User: The target is the Antitoxin Xre/MbcA/ParS-like toxin-binding domain-containing protein from Microbacterium.

Target sequence: MTGENTTTGESPLFGDDAARLGRDIVEQSIAHDIAAVRARLRELWTDPAIDVWLTSPNSHLDGARPIDVLALTGVETVMEAIDVEIAGGSR

Starting nanobody, numbered sequentially along the chain: QVQLVESGGGVVQPGRSLRLSCAASGFTFSRALSGWYRQAPGKQRELVARIEGASGTTNYADSVKGRFTISRDNSKNTMYLQMNSLKPEDTAVYYCAAEVRFFGGEPYDYWGQGTQVTVSS

A model of the two together, with the target as the first chain:
């Protein structure tokens, strides 16, 4: 299986057109999960505050940034941290 | 930490079947591109089969089409390779591998330690 030379296959394992489509689908899933988390947190915070939370180390995630956990494992793995923020926020 | 652990290799007679397993931690297979590679002695490592994250789309090397099936069980975060109708030329160390991407970063390739499959009469 060969991709076009203009394909930006950064991994030698998965550098063809099928792998590029798979990466696009994964990226769309990540964007969808970020949007879902933002929608949930807007009841508590402004968009800039949500951005700070997403990019800051979080103790409920063993010091990982929520945005990285979302990218690697999905929204379910950050649900505990989100639930703590929502339950503790009382707004 | 990302980790991949293979199991299920062994010695079997031609025509028999084996199922390999790859358990993942630190990422979920639905968020990655992953697959199985093999390397026979004195040969270069080659792709056997892969499965794309969210889509579940599979791809196979010509030499294994119709005999091998890649799959995964997201509830166990485990990827499988069902190997039917095994031939002596399938003898190799089998590795599971995944391309994992952190947000905003370059993708990284992760490899398991490998499991030996030997097909001999």
């Amino acid at each position: 299986m060969t991709g076009e030379n203009t394909t930006t296959g950064e991994s030698p394992l998965f550098g063809d057109d099928a792998a590029r489509l798979g990466r696009d689908i994964v990226e769309q899933s990540i964007a969808h999960d970020i949007a879902a988390v933002r929608a949930r947190l807007r009841e508590l915070w402004t968009d800039p505050a949500i951005d700070v939370w997403l990019t800051s180390p979080n103790s409920h995630l063993d010091g990982a940034r929520p945005i990285d956990v979302l990218a690697l494992t999905g929204v379910e793995t950050v649900m505990e941290a989100i639930d703590v923020e929502i339950a503790g926020g009382s707004r | 930490q990302v980790q991949l652990v293979e199991s299920g290799g062994g010695v079997v007679q031609p025509g028999r079947s084996l199922r390999l397993s790859c358990a993942a931690s630190g990422f979920t297979f639905s968020r990655a591109l992953s697959g199985w590679y093999r390397q026979a002695p004195g040969k270069q490592r080659e792709l056997v089969a892969r499965i794309e994250g969210a889509s579940g789309t599979t791809n196979y090397a010509d030499s294994v089409k119709g005999r091998f099936t890649i799959s995964r069980d997201n509830s166990k975060n485990t990827m499988y390779l069902q190997m039917n109708s095994l031939k002596p030329e399938d003898t190799a160390v089998y590795y599971c591998a995944a391309e994992v991407r952190f947000f905003g970063g370059e993708p990284y390739d992760y490899w398991g330690q490998g499991t030996q499959v030997t097909v001999s009469s």

All structures and changes in binding here are predictions, not measurements.

The first step mutates the binder from R to S at position 31, S to T at 34 and E to L at 52. What happens?

Advisor: It ranks worse, so the starting sequence remains the working design. Neither version docks reliably, leaving no contacts to explain why.

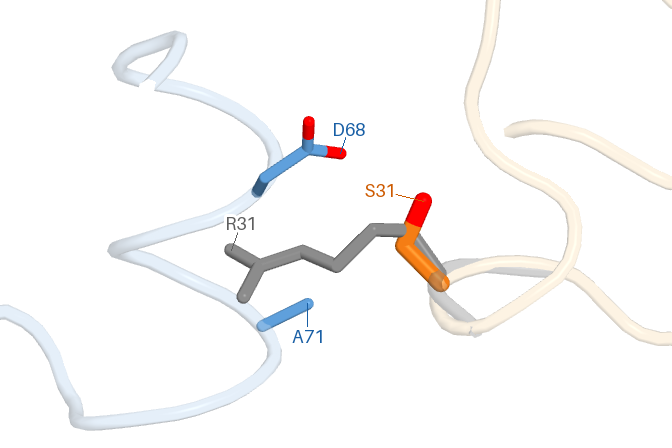
R to S at position 31 near target D68 and A71, with the old binder overlaid on the new pose, the old side chain gray, the new orange and the target blue. In every panel, a dashed line is a polar contact in that particular model; some don't hold up in repeat predictions, and the text doesn't count them.

User: What about D to L at position 109?

Advisor: Predicted affinity is essentially unchanged. The binder's placement is still uncertain, and the mutation is not kept.

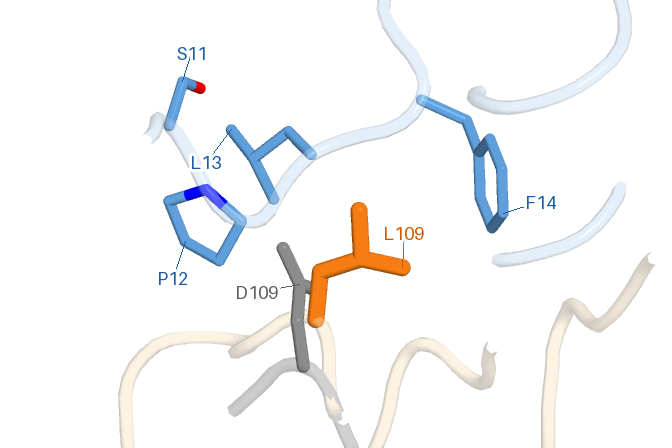
D to L at position 109, with target S11 through F14.

User: Next come T to S at position 28, F to Y at 102, G to D at 104 and Y to K at 108.

Advisor: This version is more likely to bind, by the model, and becomes the working design. A credible pose emerges, with binder S28 hydrogen bonding to the backbone of target L72 and T73, and binder Y102 resting against L72. Binder D104 forms a salt bridge with target R65, though near the negative D68, while binder K108 has no lasting contact. No single mutation can be credited.

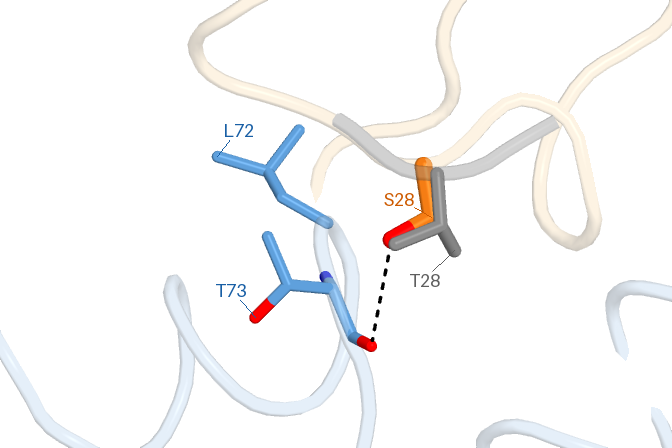
T to S at position 28, beside target L72 and T73.

User: And R to L at position 50, A to L at 98, F to I at 103 and E to S at 106?

Advisor: Predicted affinity decreases sharply, and the working design stands. Beforehand, binder R50 lies against target F14, binder A98 grazes L13, and binder F103 covers I34 and I67. Afterward there is no dependable pose. Disturbing those hydrophobic contacts may matter, but the effects cannot be separated.

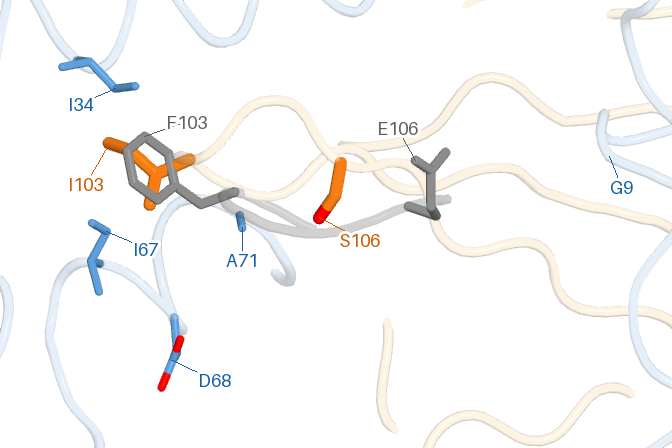
F to I at position 103 and E to S at 106, with target I34, I67 and D68.

User: How about G to E at position 26, S to N at 34, R to V at 101 and D to Y at 109?

Advisor: That ranks worse and is dropped. It gives up binder R101's salt bridge to target E27 and replaces binder D109, which touches target N5 and L13. The new pose is too uncertain to show which mutation hurts.

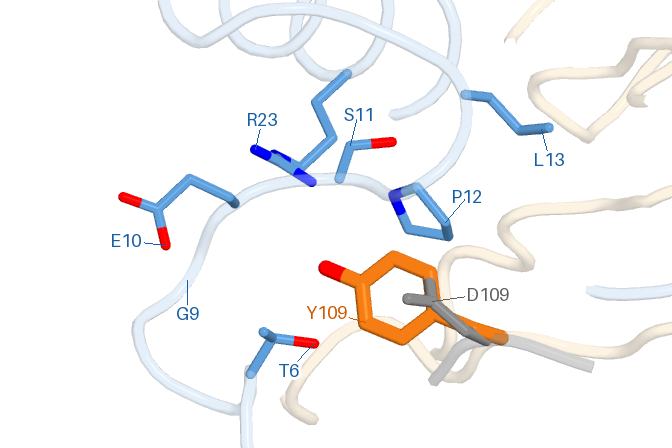
D to Y at position 109, with target residues including S11, P12 and L13.

User: What does R to Y at position 101 do alone?

Advisor: Predicted affinity increases, and Y101 joins the working design. In this CDR3 position, arginine pairs with target E27 but also sits near the positive R23. Tyrosine instead lies against G22, R23 and V26 on the target helix. Relieving repulsion and adding a ring to pack there plausibly outweigh the lost salt bridge and some lost contacts from binder R31 and L33.

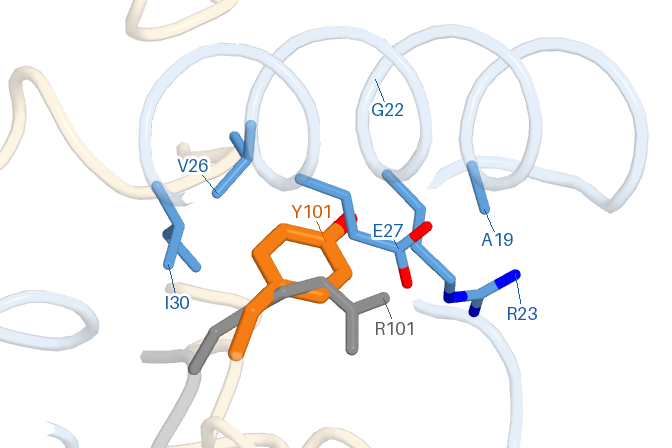
R to Y at position 101, among target G22, R23, V26 and E27.

User: The next step has S to T at position 28, L to N at 33 and Y to N at 101.

Advisor: It is expected to be a weaker binder and is set aside. Binder T28 keeps the backbone bond to target L72 but lacks the one to T73. Binder N33 trades packing against target A18 for a hydrogen bond to A19's backbone, and binder N101 reaches only V26. Losing the ring's broad contact is a possible cause, despite gains elsewhere.

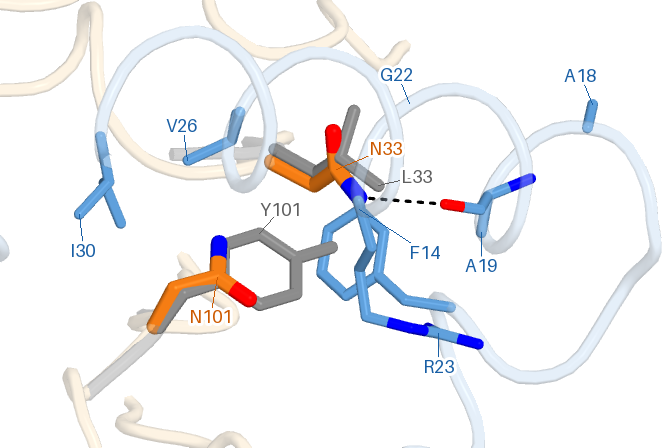
Y to N at position 101 and L to N at 33, with target F14, A19, R23 and V26.

User: And P to M at position 107?

Advisor: It ranks worse, so proline stays. Methionine makes fuller contact with target R23, but binder D104 loses its salt bridge to target R65. Proline's rigidity may help hold CDR3 in shape.

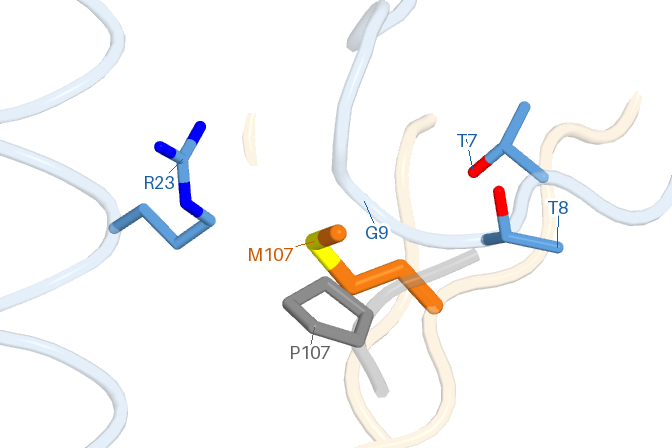
P to M at position 107, near target T7, T8, G9 and R23.

User: What happens with R to G at position 31?

Advisor: The design is far less likely to bind, by the model, and R31 is retained. This CDR1 arginine forms a salt bridge with target D33, hydrogen bonds to the backbone of L70, and lies along T73 and G74. With glycine, no reliable pose remains, suggesting that the long, charged side chain is an anchor.

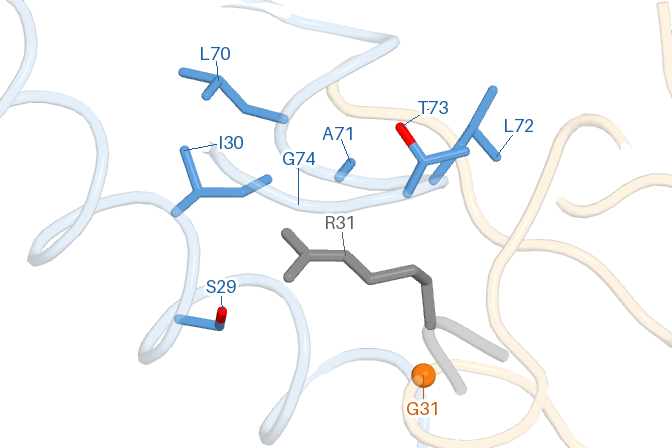
R to G at position 31, with target S29, I30 and L70 through G74.

User: How do R to Y at position 50, F to D at 103 and Y to F at 110 fare?

Advisor: Predicted affinity decreases, and none is kept. Binder Y50 reaches target A18 as well as F14, while binder F110 loses a faint touch on N5. Binder D103 retains target I67 but loses I30. Putting a charge against these isoleucines is probably costly, though this step does not isolate it.

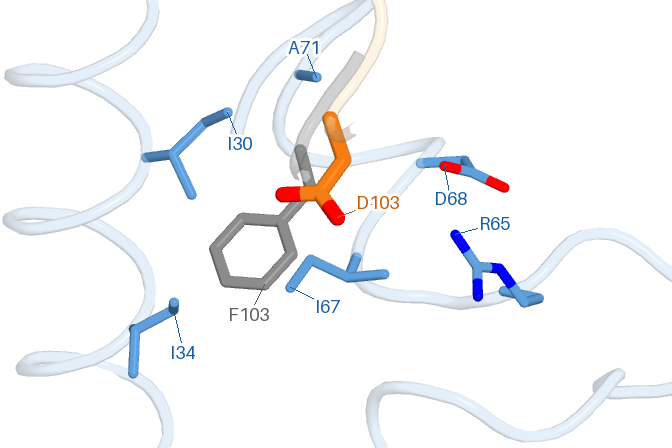
F to D at position 103, with target I30, I34, I67 and D68.

User: What about D to F at position 109?

Advisor: It ranks about the same, leaving the working design as it is. Binder F109 meets target P12 and L13 and makes a backbone hydrogen bond with N5. The pose shifts, and binder R31 and R50 gain contacts while L47 and W111 lose theirs, so the effects may cancel.

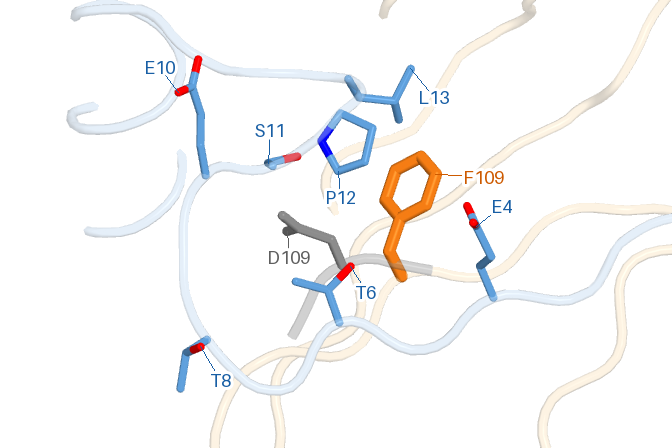
D to F at position 109, alongside target S11, P12 and L13.

User: Now A to E at position 98, Y to M at 102 and F to M at 103?

Advisor: A much weaker binder is expected, and all three are discarded. The aromatic rings that meet target L72, I30 and I67 are gone, and a charge replaces the alanine beside target L13. Any of these could explain why the binder no longer docks convincingly.

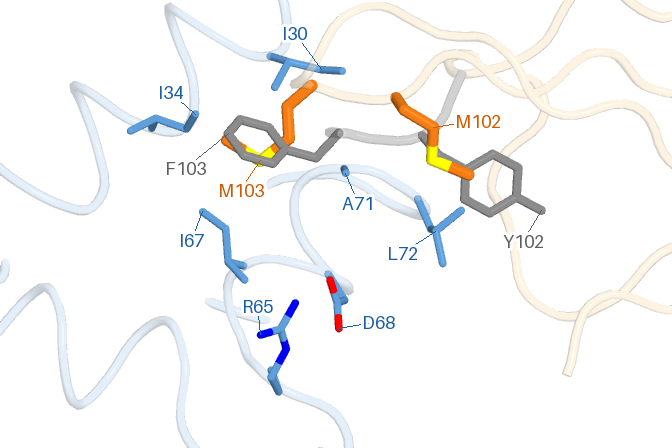
F to M at position 103 and Y to M at 102, with target I30, I67 and L72.

User: And E to L at position 52 by itself?

Advisor: This ranks better and is carried forward. The CDR2 glutamate only brushes target L21 and I25, whereas leucine settles against F14, A18 and A19, a nonpolar patch that likely suits it. The pose shifts, adding a salt bridge from binder R50 to target D16. The same mutation was part of the losing first step, so a group's result need not apply to each member.

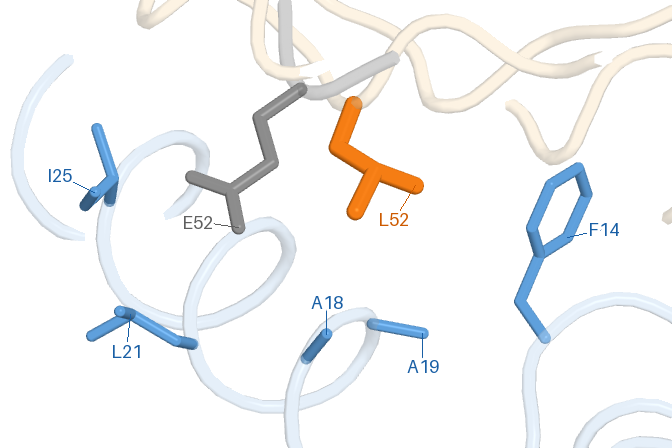
E to L at position 52, with target F14, A18, A19, L21 and I25.

User: What does L to K at position 33 do?

Advisor: Predicted affinity decreases greatly, so the working design keeps leucine. Binder L33 touches target F14, A19, G22 and R23. Lysine keeps F14 and G22 and bonds to A18's backbone, but the pose moves and binder R50 loses its salt bridge. A long, positive side chain may fit poorly between target F14 and R23.

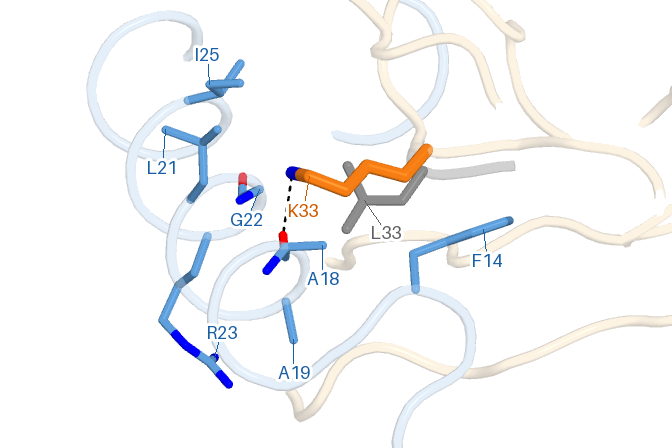
L to K at position 33, among target F14, A18, G22 and R23.

User: How about V to L at position 100?

Advisor: By the model, it is more likely to bind, and L100 is adopted. Valine scarcely reaches target L72, while the longer leucine sits against it, probably improving the hydrophobic fit. Target I30 also exchanges its contact with binder R31 for one with F103.

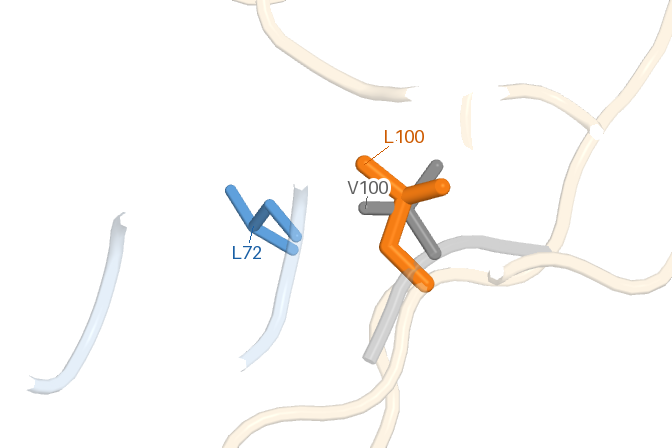
V to L at position 100, next to target L72.

User: Then L to N at position 33, G to R at 105 and D to L at 109?

Advisor: Predicted affinity increases, and all three enter the working design. Where glycine had no stable contact, binder R105 forms a salt bridge with target D68, although near the positive R65. Binder N33 gives up target G22 and R23, keeps F14 and bonds to A19's backbone. Binder L109 stays against target L13, swapping a hydrogen bond with S11 for a backbone bond with N5. The salt bridge is a tempting explanation, but it is not tested alone.

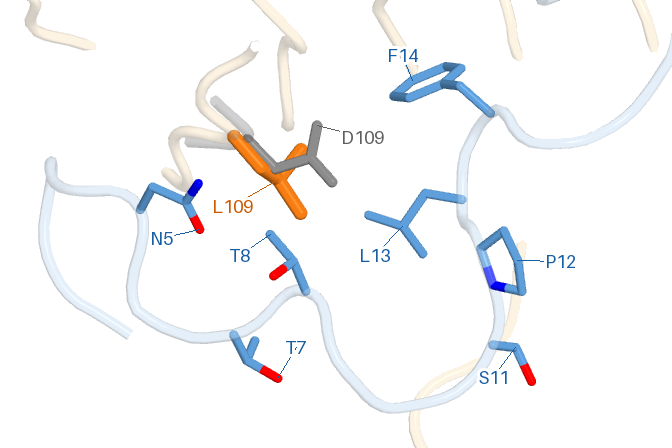
D to L at position 109, with target N5, S11, P12 and L13.

User: And L to V at position 100, Y to F at 102 and L to D at 109?

Advisor: That ranks far worse and is not kept. Binder V100 only skims target L72, and binder F102 keeps L72 but loses D68. Binder D109 retains target N5 and L13 and regains its bond to S11. Elsewhere, binder R50 loses a hydrogen bond to target L13, and binder F103 leaves I30. Looser CDR3 packing may contribute, though the contacts do not clearly explain so large a drop.

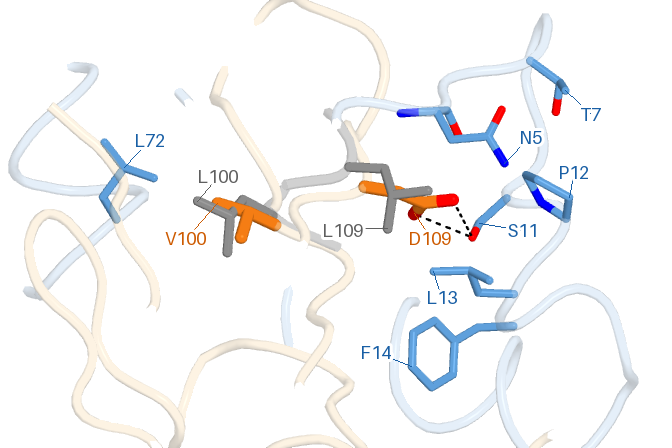
L to D at position 109 and L to V at 100, with target N5, S11, L13 and L72.

User: Which design is best overall?

Advisor: The working design that gained N33, R105 and L109, which also carries S28, L52, L100, Y101, Y102, D104 and K108. It ranks far better than the start, with a confidently predicted interface.

Its sequence is: QVQLVESGGGVVQPGRSLRLSCAASGFSFSRANSGWYRQAPGKQRELVARILGASGTTNYADSVKGRFTISRDNSKNTMYLQMNSLKPEDTAVYYCAAELYYFDREPKLYWGQGTQVTVSS

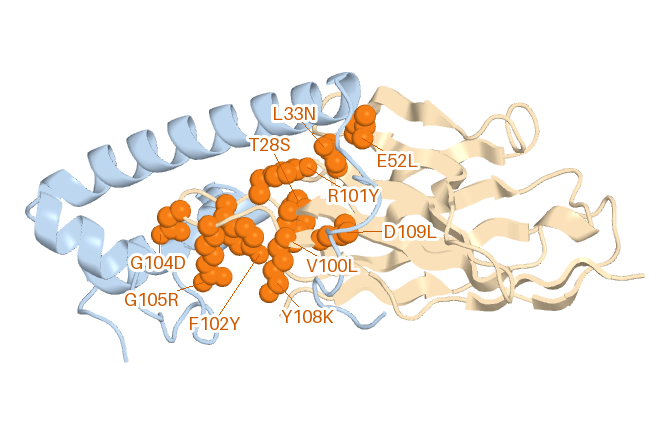
The whole final complex, with the target pale blue, the binder pale orange and side chains that differ from the start as orange spheres.

User: So what does this target want from a binder?

Advisor: The predictions favor hydrophobic packing supported by salt bridges. Single mutations give the clearest evidence: arginine at binder position 31 for target D33, leucine at 52 for target F14, A18 and A19, leucine at 100 for target L72, tyrosine at 101 for target R23 and V26, and proline at 107, perhaps for loop shape.

Grouped mutations and contacts lend weaker support to binder S28 and Y102 by target L72, an aromatic F103 against target I30, I34 and I67, and binder R50, D104 and R105 opposite target D16, R65 and D68, respectively. Binder position 33 accommodates leucine or, in some company, asparagine, while 109 appears tolerant.

The predictions argue against glycine at 31, lysine at 33 and methionine at 107 and, less certainly, against stripping the aromatic rings from binder positions 101 to 103. They also caution against judging a mutation by its own new contacts, since it can cost others elsewhere in the interface.